Editing a minibinder against a DUF6876 protein

The target is a DUF6876 domain-containing protein from Synergistales: METSDRIRSALACQIGTEHYWKVFPDDDAFKITDGVKMMAEMCEAFWLVADILACQHTQKAKRKALQTWTLTLNTKDKSADALLIGEDGNGRILAKLEIPYTDFPLPEGITLFLEDGVLLLPSEH

The starting design is an 88-residue minibinder: MKEELIKVLVETVEKFIKKAKERGQEALIGFIVQSARSALRFLEANPEKVSPEKLKEFLEKRFNPWLALPITAEDFPEVKSNNPYFFR

Predicted structure:
Amino acid sequence: METSDRIRSALACQIGTEHYWKVFPDDDAFKITDGVKMMAEMCEAFWLVADILACQHTQKAKRKALQTWTLTLNTKDKSADALLIGEDGNGRILAKLEIPYTDFPLPEGITLFLEDGVLLLPSEH
Amino acid sequence: MKEELIKVLVETVEKFIKKAKERGQEALIGFIVQSARSALRFLEANPEKVSPEKLKEFLEKRFNPWLALPITAEDFPEVKSNNPYFFR
Repeated sequence: METSDRIRSALACQIGTEHYWKVFPDDDAFKITDGVKMMAEMCEAFWLVADILACQHTQKAKRKALQTWTLTLNTKDKSADALLIGEDGNGRILAKLEIPYTDFPLPEGITLFLEDGVLLLPSEH
Repeated sequence: MKEELIKVLVETVEKFIKKAKERGQEALIGFIVQSARSALRFLEANPEKVSPEKLKEFLEKRFNPWLALPITAEDFPEVKSNNPYFFR
């Protein structure tokens, strides 16, 4: 109730970014916005950013400038199953990761966009 | 069952932390620890939904790709800041 509502409201207010953040200081090819940084901090979901970054080194995801990453939770039974799917701009699957042990605080999950190496929230698009 | 799950989690995480150190990828340790904390909270709330074998398999499927990242940063000045996860 309050935790997920607080997070949802905070993320909706992220309509643009002042800074771009690197996950690793020597990697300029993958960056996140202020909104994605806030999401990772509030959701304790740095693993989500790391999983997406790692997928960028696969042949399917490499050099795909536009990607959509969707985390879906199974909420039927205290969600034991989450699914992370990355797609390109044509709906092709770049990656499909089963995540059986997550406490992600938004039952509806989250969608993120990757545009030219910048990971951002839909509200920032 | 819960105690066995926690033992598997700790042993697996320690293995991957050791591997990250051996490869000079200490920047990954924070992400590994955070992922372990998230899994631990899930296990404590839902121990009946997790098997030791599936937990180990999942952690390996997550951490092996992370260790394959071309990260050479061990002692970046930014890594020693109060922000262990993201850098400007």

Every structure and outcome here is computed by a model, with nothing measured in an assay.

Problem: What does Phe86 to Leu do in the binder's C-terminal loop?

Solution: It is expected to hurt. Phe86 sits among the target's Trp21, Val23, Ile32, Lys37, Ala40, Phe46 and Val49, a mostly hydrophobic pocket. Leucine loses Ala40 and Val49, suggesting that it fills the space less well than the ring. The starting design remains the incumbent.

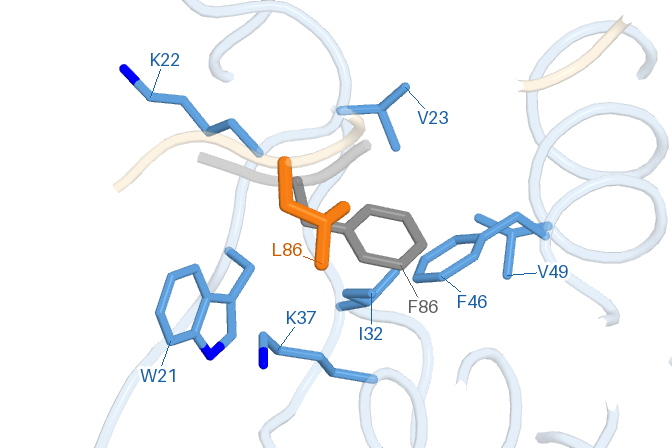
Phe86 to Leu, with the old side chain gray, the new one orange, and target residues including Trp21, Val23 and Phe46 blue. Throughout, dashed lines are the polar contacts of just the one model drawn; some don't hold up in repeat predictions, and the text doesn't count them.

Problem: How does the binder fare with Phe31 to Tyr in helix 2 and Phe87 to Thr in the terminal loop?

Solution: This mutant is predicted to bind worse. Tyr31 keeps the target's Phe46 and Ala50 but loses Val23. Phe87 lies against target Val23 and Pro25 and forms a backbone hydrogen bond with Lys22, whereas threonine only grazes Tyr20. Both edits remove nonpolar contact, so either could be responsible.

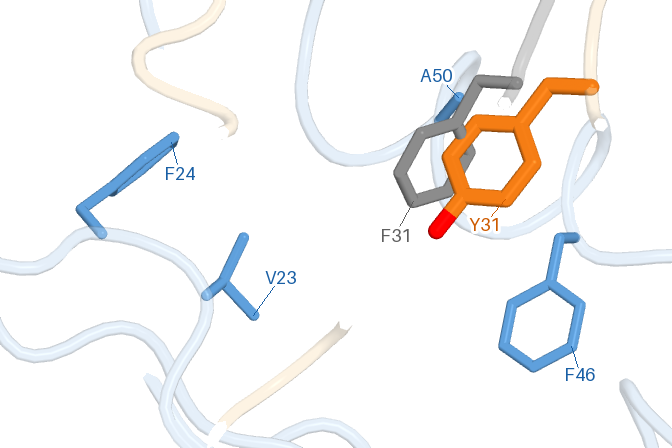
Phe31 to Tyr beside target Val23, Phe24, Phe46 and Ala50.

Problem: What about Ser38 to Glu in helix 2, together with Phe87 to Met?

Solution: The model makes binding far less likely. Ser38 hydrogen-bonds to the target's Asp103. Glutamate finds new bonds to target Trp47 and Thr102, but brings its negative charge close to Asp103. Met87, meanwhile, loses the ring's packing and the backbone bond. Charge repulsion and a loosened loop are both plausible costs.

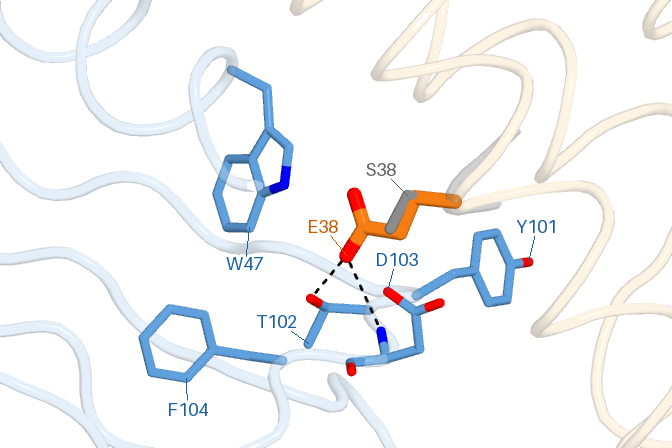
Ser38 to Glu near target Trp47, Thr102 and Asp103.

Problem: What happens with three neighboring loop edits, Pro84 to Phe, Tyr85 to Phe and Phe86 to Pro?

Solution: Together they are expected to hurt. Position 84 has no steady contact either way, position 85 leaves the target's Phe46, and Pro86 abandons the pocket. The binder shifts, and its Phe87 loses the backbone bond to target Lys22. The vacated pocket is a likely cause, though this mutant does not isolate it.

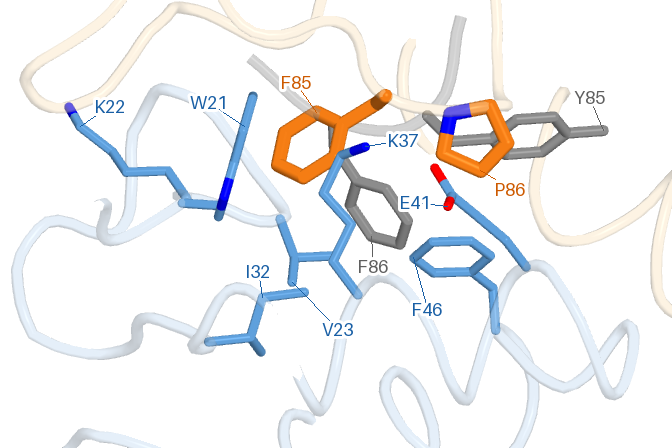
Phe86 to Pro and Tyr85 to Phe, with the old binder laid onto the new pose, near target Trp21, Val23 and Phe46.

Problem: How do Gln34 to Asp in helix 2, Trp66 to Ala in helix 3 and Arg88 to Gln at the tip affect the binder?

Solution: Predicted binding is far worse. In the incumbent, Gln34 bonds to the backbone of target Glu44 and Trp47, Trp66 rests on target Trp47 and Ala50 while bonding to Asp51, and Arg88 bonds to target His19. The model cannot place the mutant reliably, so its contacts are unknown. Removing a large ring and adding an acid near target Glu44 could both contribute.

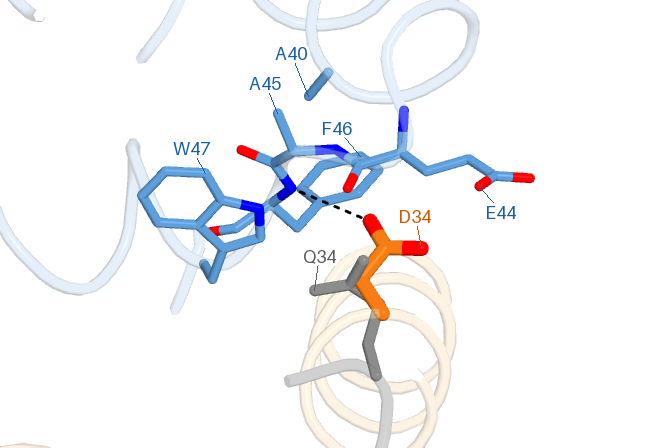
Gln34 to Asp, with target Glu44, Phe46 and Trp47.

Problem: What does Phe58 to Gln do on its own in helix 3?

Solution: It is expected to hurt badly. Phe58 lies against the target's Ile99, Pro100 and Tyr101, and with glutamine no dependable arrangement emerges. A flexible polar amide is probably a poor match for this nonpolar patch.

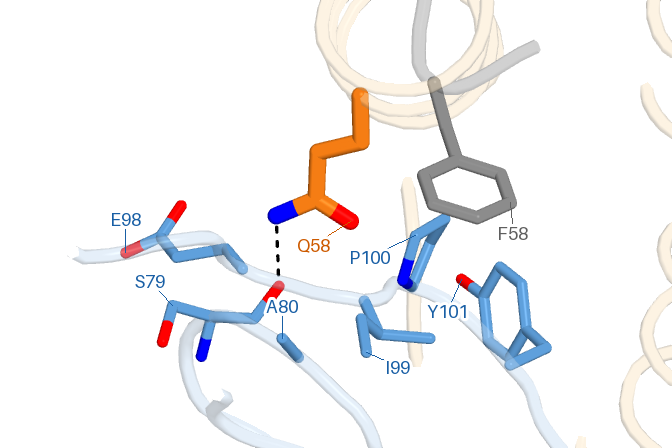
Phe58 to Gln, with target Ile99, Pro100 and Tyr101.

Problem: What follows from Lys54 to Tyr and Trp66 to His in helix 3, plus Phe86 to Val?

Solution: This mutant is far less likely to bind, by the model, and its placement is uncertain. The binder's Lys54 has no steady contact to lose, but Trp66 and Phe86 each touch several target residues. Shrinking both probably weakens two anchors at once.

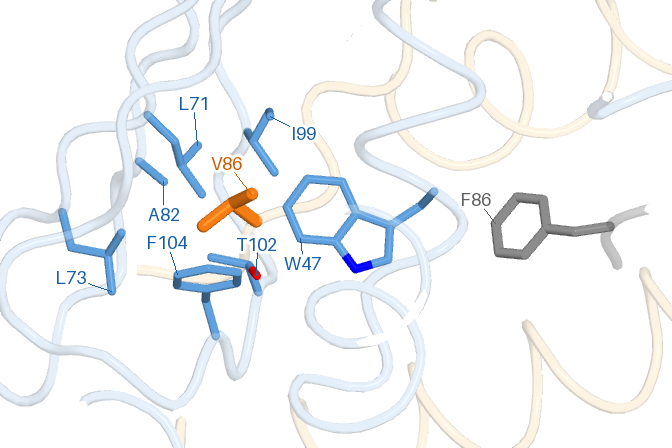
Phe86 to Val, with the mutant laid onto the earlier design's pose, and target residues including Trp47, Ile99 and Phe104.

Problem: How about Val50 to Thr, in the loop before helix 3, with Phe58 to Val?

Solution: The pair is predicted to bind worse. Val50 only brushes the target's Tyr101, and threonine adds a hydrogen bond to it. Val58, however, keeps only target Pro100, losing Ile99 and Tyr101. The new bond apparently cannot make up for the ring's reach.

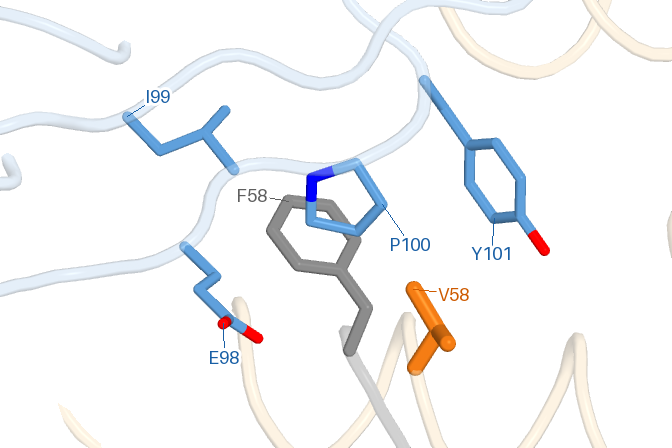
Phe58 to Val beside target Ile99, Pro100 and Tyr101.

Problem: What does Tyr85 to Phe do when its loop neighbors are left alone?

Solution: It is expected to help, and this mutant becomes the incumbent. Either ring rests on the target's Phe46. Elsewhere, binder Val50 gains contact with target Pro100, and binder Thr72 loses its bond to target Asp26. Dropping the hydroxyl may suit a nonpolar neighbor, but the contacts do not clearly explain the gain.

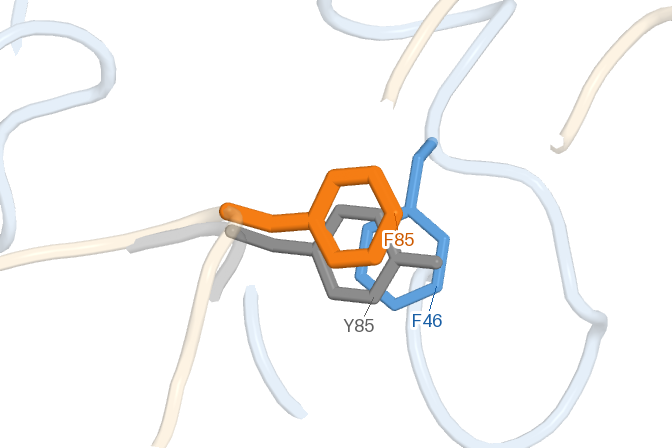
Tyr85 to Phe beside target Phe46.

Problem: What comes of Leu28 to Val in helix 2, Leu55 to Met in helix 3 and Asp75 to Ala in the long terminal loop?

Solution: Binding is predicted to be worse than the new incumbent's. The shorter Val28 no longer reaches the target's Phe24. Met55 still touches target Tyr101, and Ala75 settles against target Asp26, which the aspartate only skimmed. The lost hydrophobic contact may outweigh any relief from separating two acids.

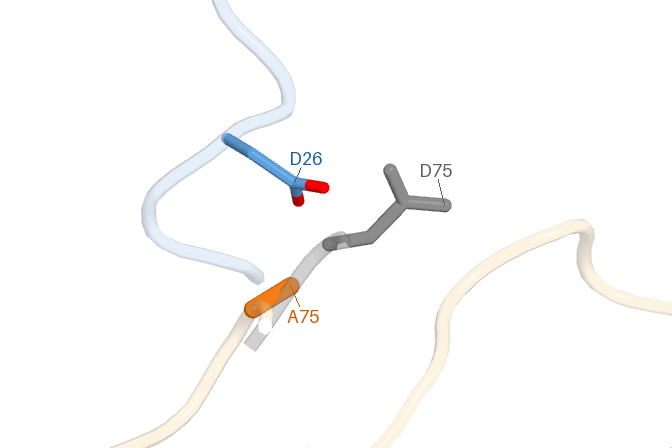
Asp75 to Ala beside target Asp26.

Problem: What is the effect of Trp66 to Tyr alone?

Solution: The model makes this mutant far less likely to bind. Trp66 combines packing against the target's Trp47 and Ala50 with a hydrogen bond to Asp51. Tyrosine is also aromatic and can donate a bond, yet no reliable pose results. The size and shape of tryptophan's double ring seem to matter.

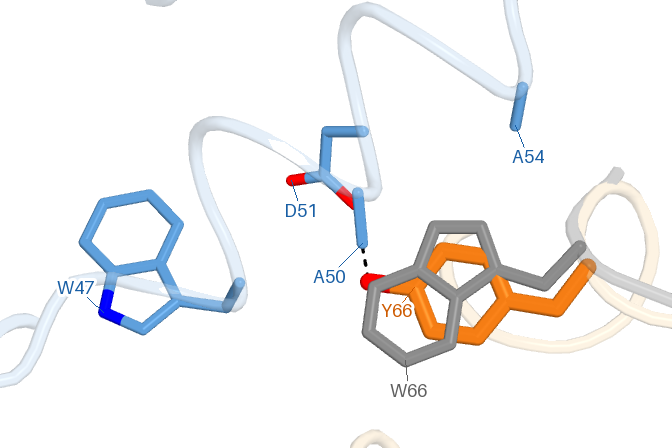
Trp66 to Tyr, with target Trp47, Ala50 and Asp51.

Problem: How does the binder respond to Ala39 to Ile in helix 2, with the loop edits Val50 to Leu and Phe86 to Tyr?

Solution: These are expected to hurt greatly. In the incumbent, Ala39 touches target Tyr101, Val50 touches target Pro100, and Phe86 fills its pocket. All three edits add bulk, and tyrosine also brings a polar hydroxyl. Crowding is plausible, but the mutant's position is too uncertain to confirm it.

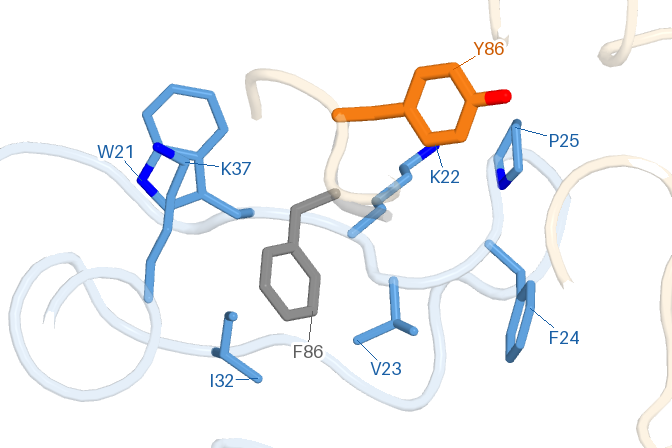
Phe86 to Tyr, with target Trp21, Val23, Ile32 and Lys37.

Problem: What happens when Gln34 to Ser is paired with Pro84 to Phe?

Solution: The mutant is predicted to bind better, and both edits join the incumbent. Serine gives up glutamine's bonds to the backbone of target Glu44 and Trp47, so these appear dispensable. Phe84, like proline, has no lasting target contact. Elsewhere, the binder's Gln25 and Ile71 gain target Phe24 and Asp27 respectively, while binder Val50 replaces Ala39 against target Tyr101. The interface may settle differently, but neither edit can be credited alone.

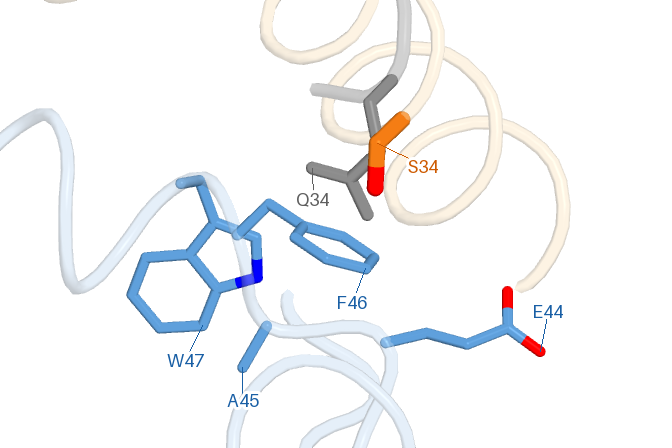
Gln34 to Ser near target Glu44, Phe46 and Trp47.

Problem: What about Pro65 to Arg in helix 3, with Leu69 to Ile and Ala73 to Lys in the following loop?

Solution: Binding becomes more likely, by the model, and all three are carried forward. Pro65 hardly meets the target's Ala54, whereas arginine reaches Leu97. Ile69 keeps leucine's contacts with target Phe24, Leu53 and His57 and adds Ala54. Lys73 loses alanine's contact with target Pro25. Added packing could explain the gain, as could removing a proline from a helix.

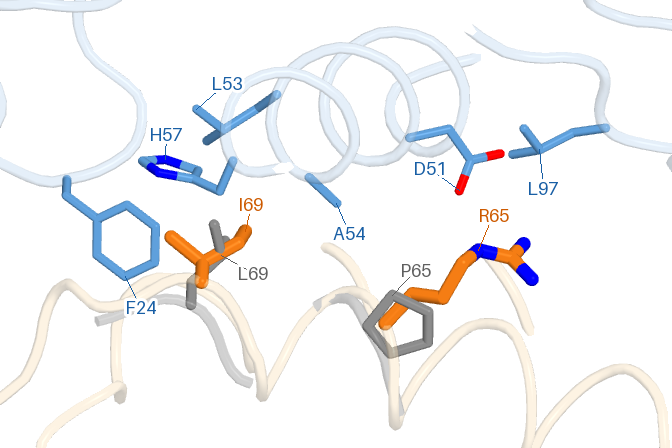
Leu69 to Ile and Pro65 to Arg near target Phe24, Ala54, His57 and Leu97.

Problem: What do Phe42 to Leu in helix 2 and Phe86 to Asp do together?

Solution: They are expected to hurt. Leu42 preserves contact with the target's Tyr101, but Asp86 leaves the pocket, probably because burying a charge there is costly. The binder shifts and gains a salt bridge from its Lys49 to target Asp81, which seems insufficient compensation.

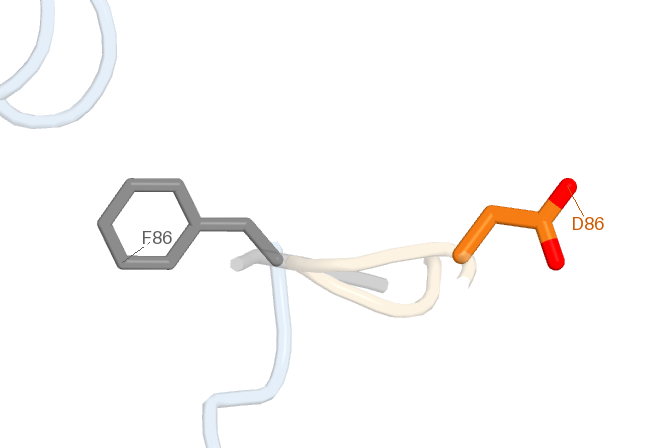
Phe86 to Asp, with the old binder laid onto the new pose and no target residue close enough to draw.

Problem: How does helix 2 take Ala27 to Trp, Phe31 to Val and Ser38 to Thr?

Solution: This mutant is predicted to bind far worse. Trp27 extends beyond the target's Phe24 to Val23 and Leu53, but Val31 loses the ring's firm contact with target Val23, Phe46 and Ala50. Thr38 touches target Thr102 and loses serine's bond to Asp103. Extra bulk at one spot apparently cannot replace the fit at the others.

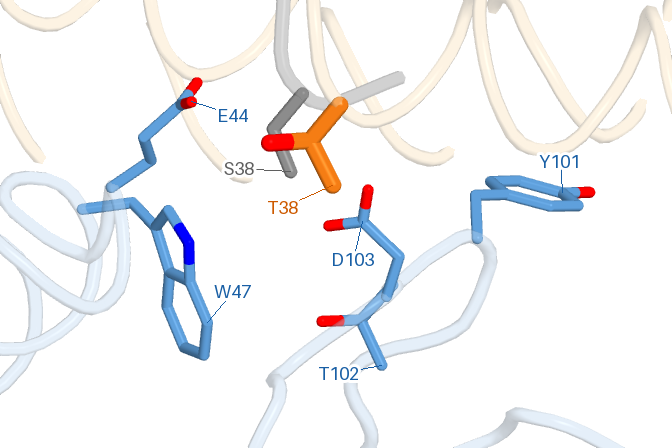
Ser38 to Thr near target Trp47, Thr102 and Asp103.

Problem: What results from combining Trp66 to Tyr with Phe86 to Pro?

Solution: The expected harm is large. Tyr66 keeps the target's Ala50 and the bond to Asp51 but loses Trp47. Pro86 makes no steady contact, and binder Phe87 loses its backbone bond to target Lys22. Lost aromatic packing at both sites is the likely cost, and the incumbent stands.

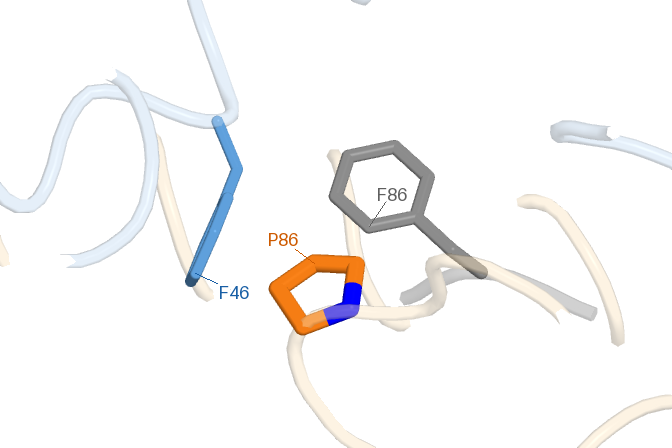
Phe86 to Pro, with the old binder laid onto the new pose, near target Phe46.

The best design carries Gln34 to Ser, Pro65 to Arg, Leu69 to Ile, Ala73 to Lys, Pro84 to Phe and Tyr85 to Phe. It is predicted to bind far better than the start, with a confidently modelled interface.

Its sequence is: MKEELIKVLVETVEKFIKKAKERGQEALIGFIVSSARSALRFLEANPEKVSPEKLKEFLEKRFNRWLAIPITKEDFPEVKSNNFFFFR

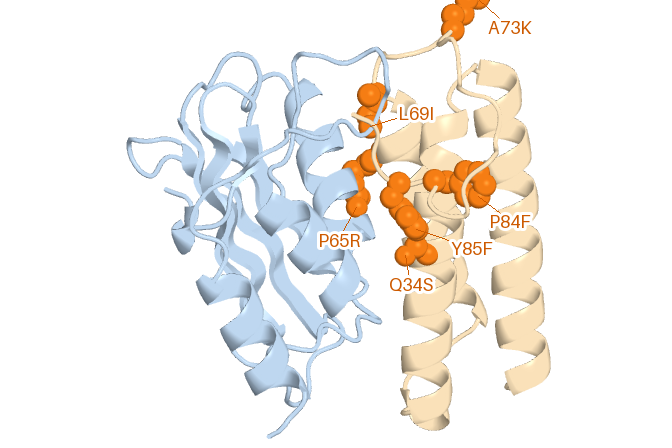
The whole final complex, with the target pale blue, the binder pale orange and side chains that differ from the start as orange spheres.

Against this target, the predictions favor well-fitted aromatic anchors. They prefer phenylalanine at binder position 86, in the pocket around target Trp21, Val23 and Phe46; phenylalanine at 58, across target Ile99 to Tyr101; and tryptophan at 66, against target Trp47 and Asp51. Single edits support each choice, as well as phenylalanine over tyrosine at 85.

Combined edits give softer support for keeping the binder's Phe31 and Phe87, hydrophobic side chains at 28 and 69 beside target Phe24, and a small hydrogen-bonding serine at 38. The binder's Arg41 pairs with target Glu44 and Asp103, and its Arg62 with target Asp51, though neither arginine is tested by an edit. The predictions argue against shrinking the anchors or making them polar, and probably against placing an acid beside target Asp103. In these models, a new hydrogen bond or salt bridge does not make up for a lost anchor.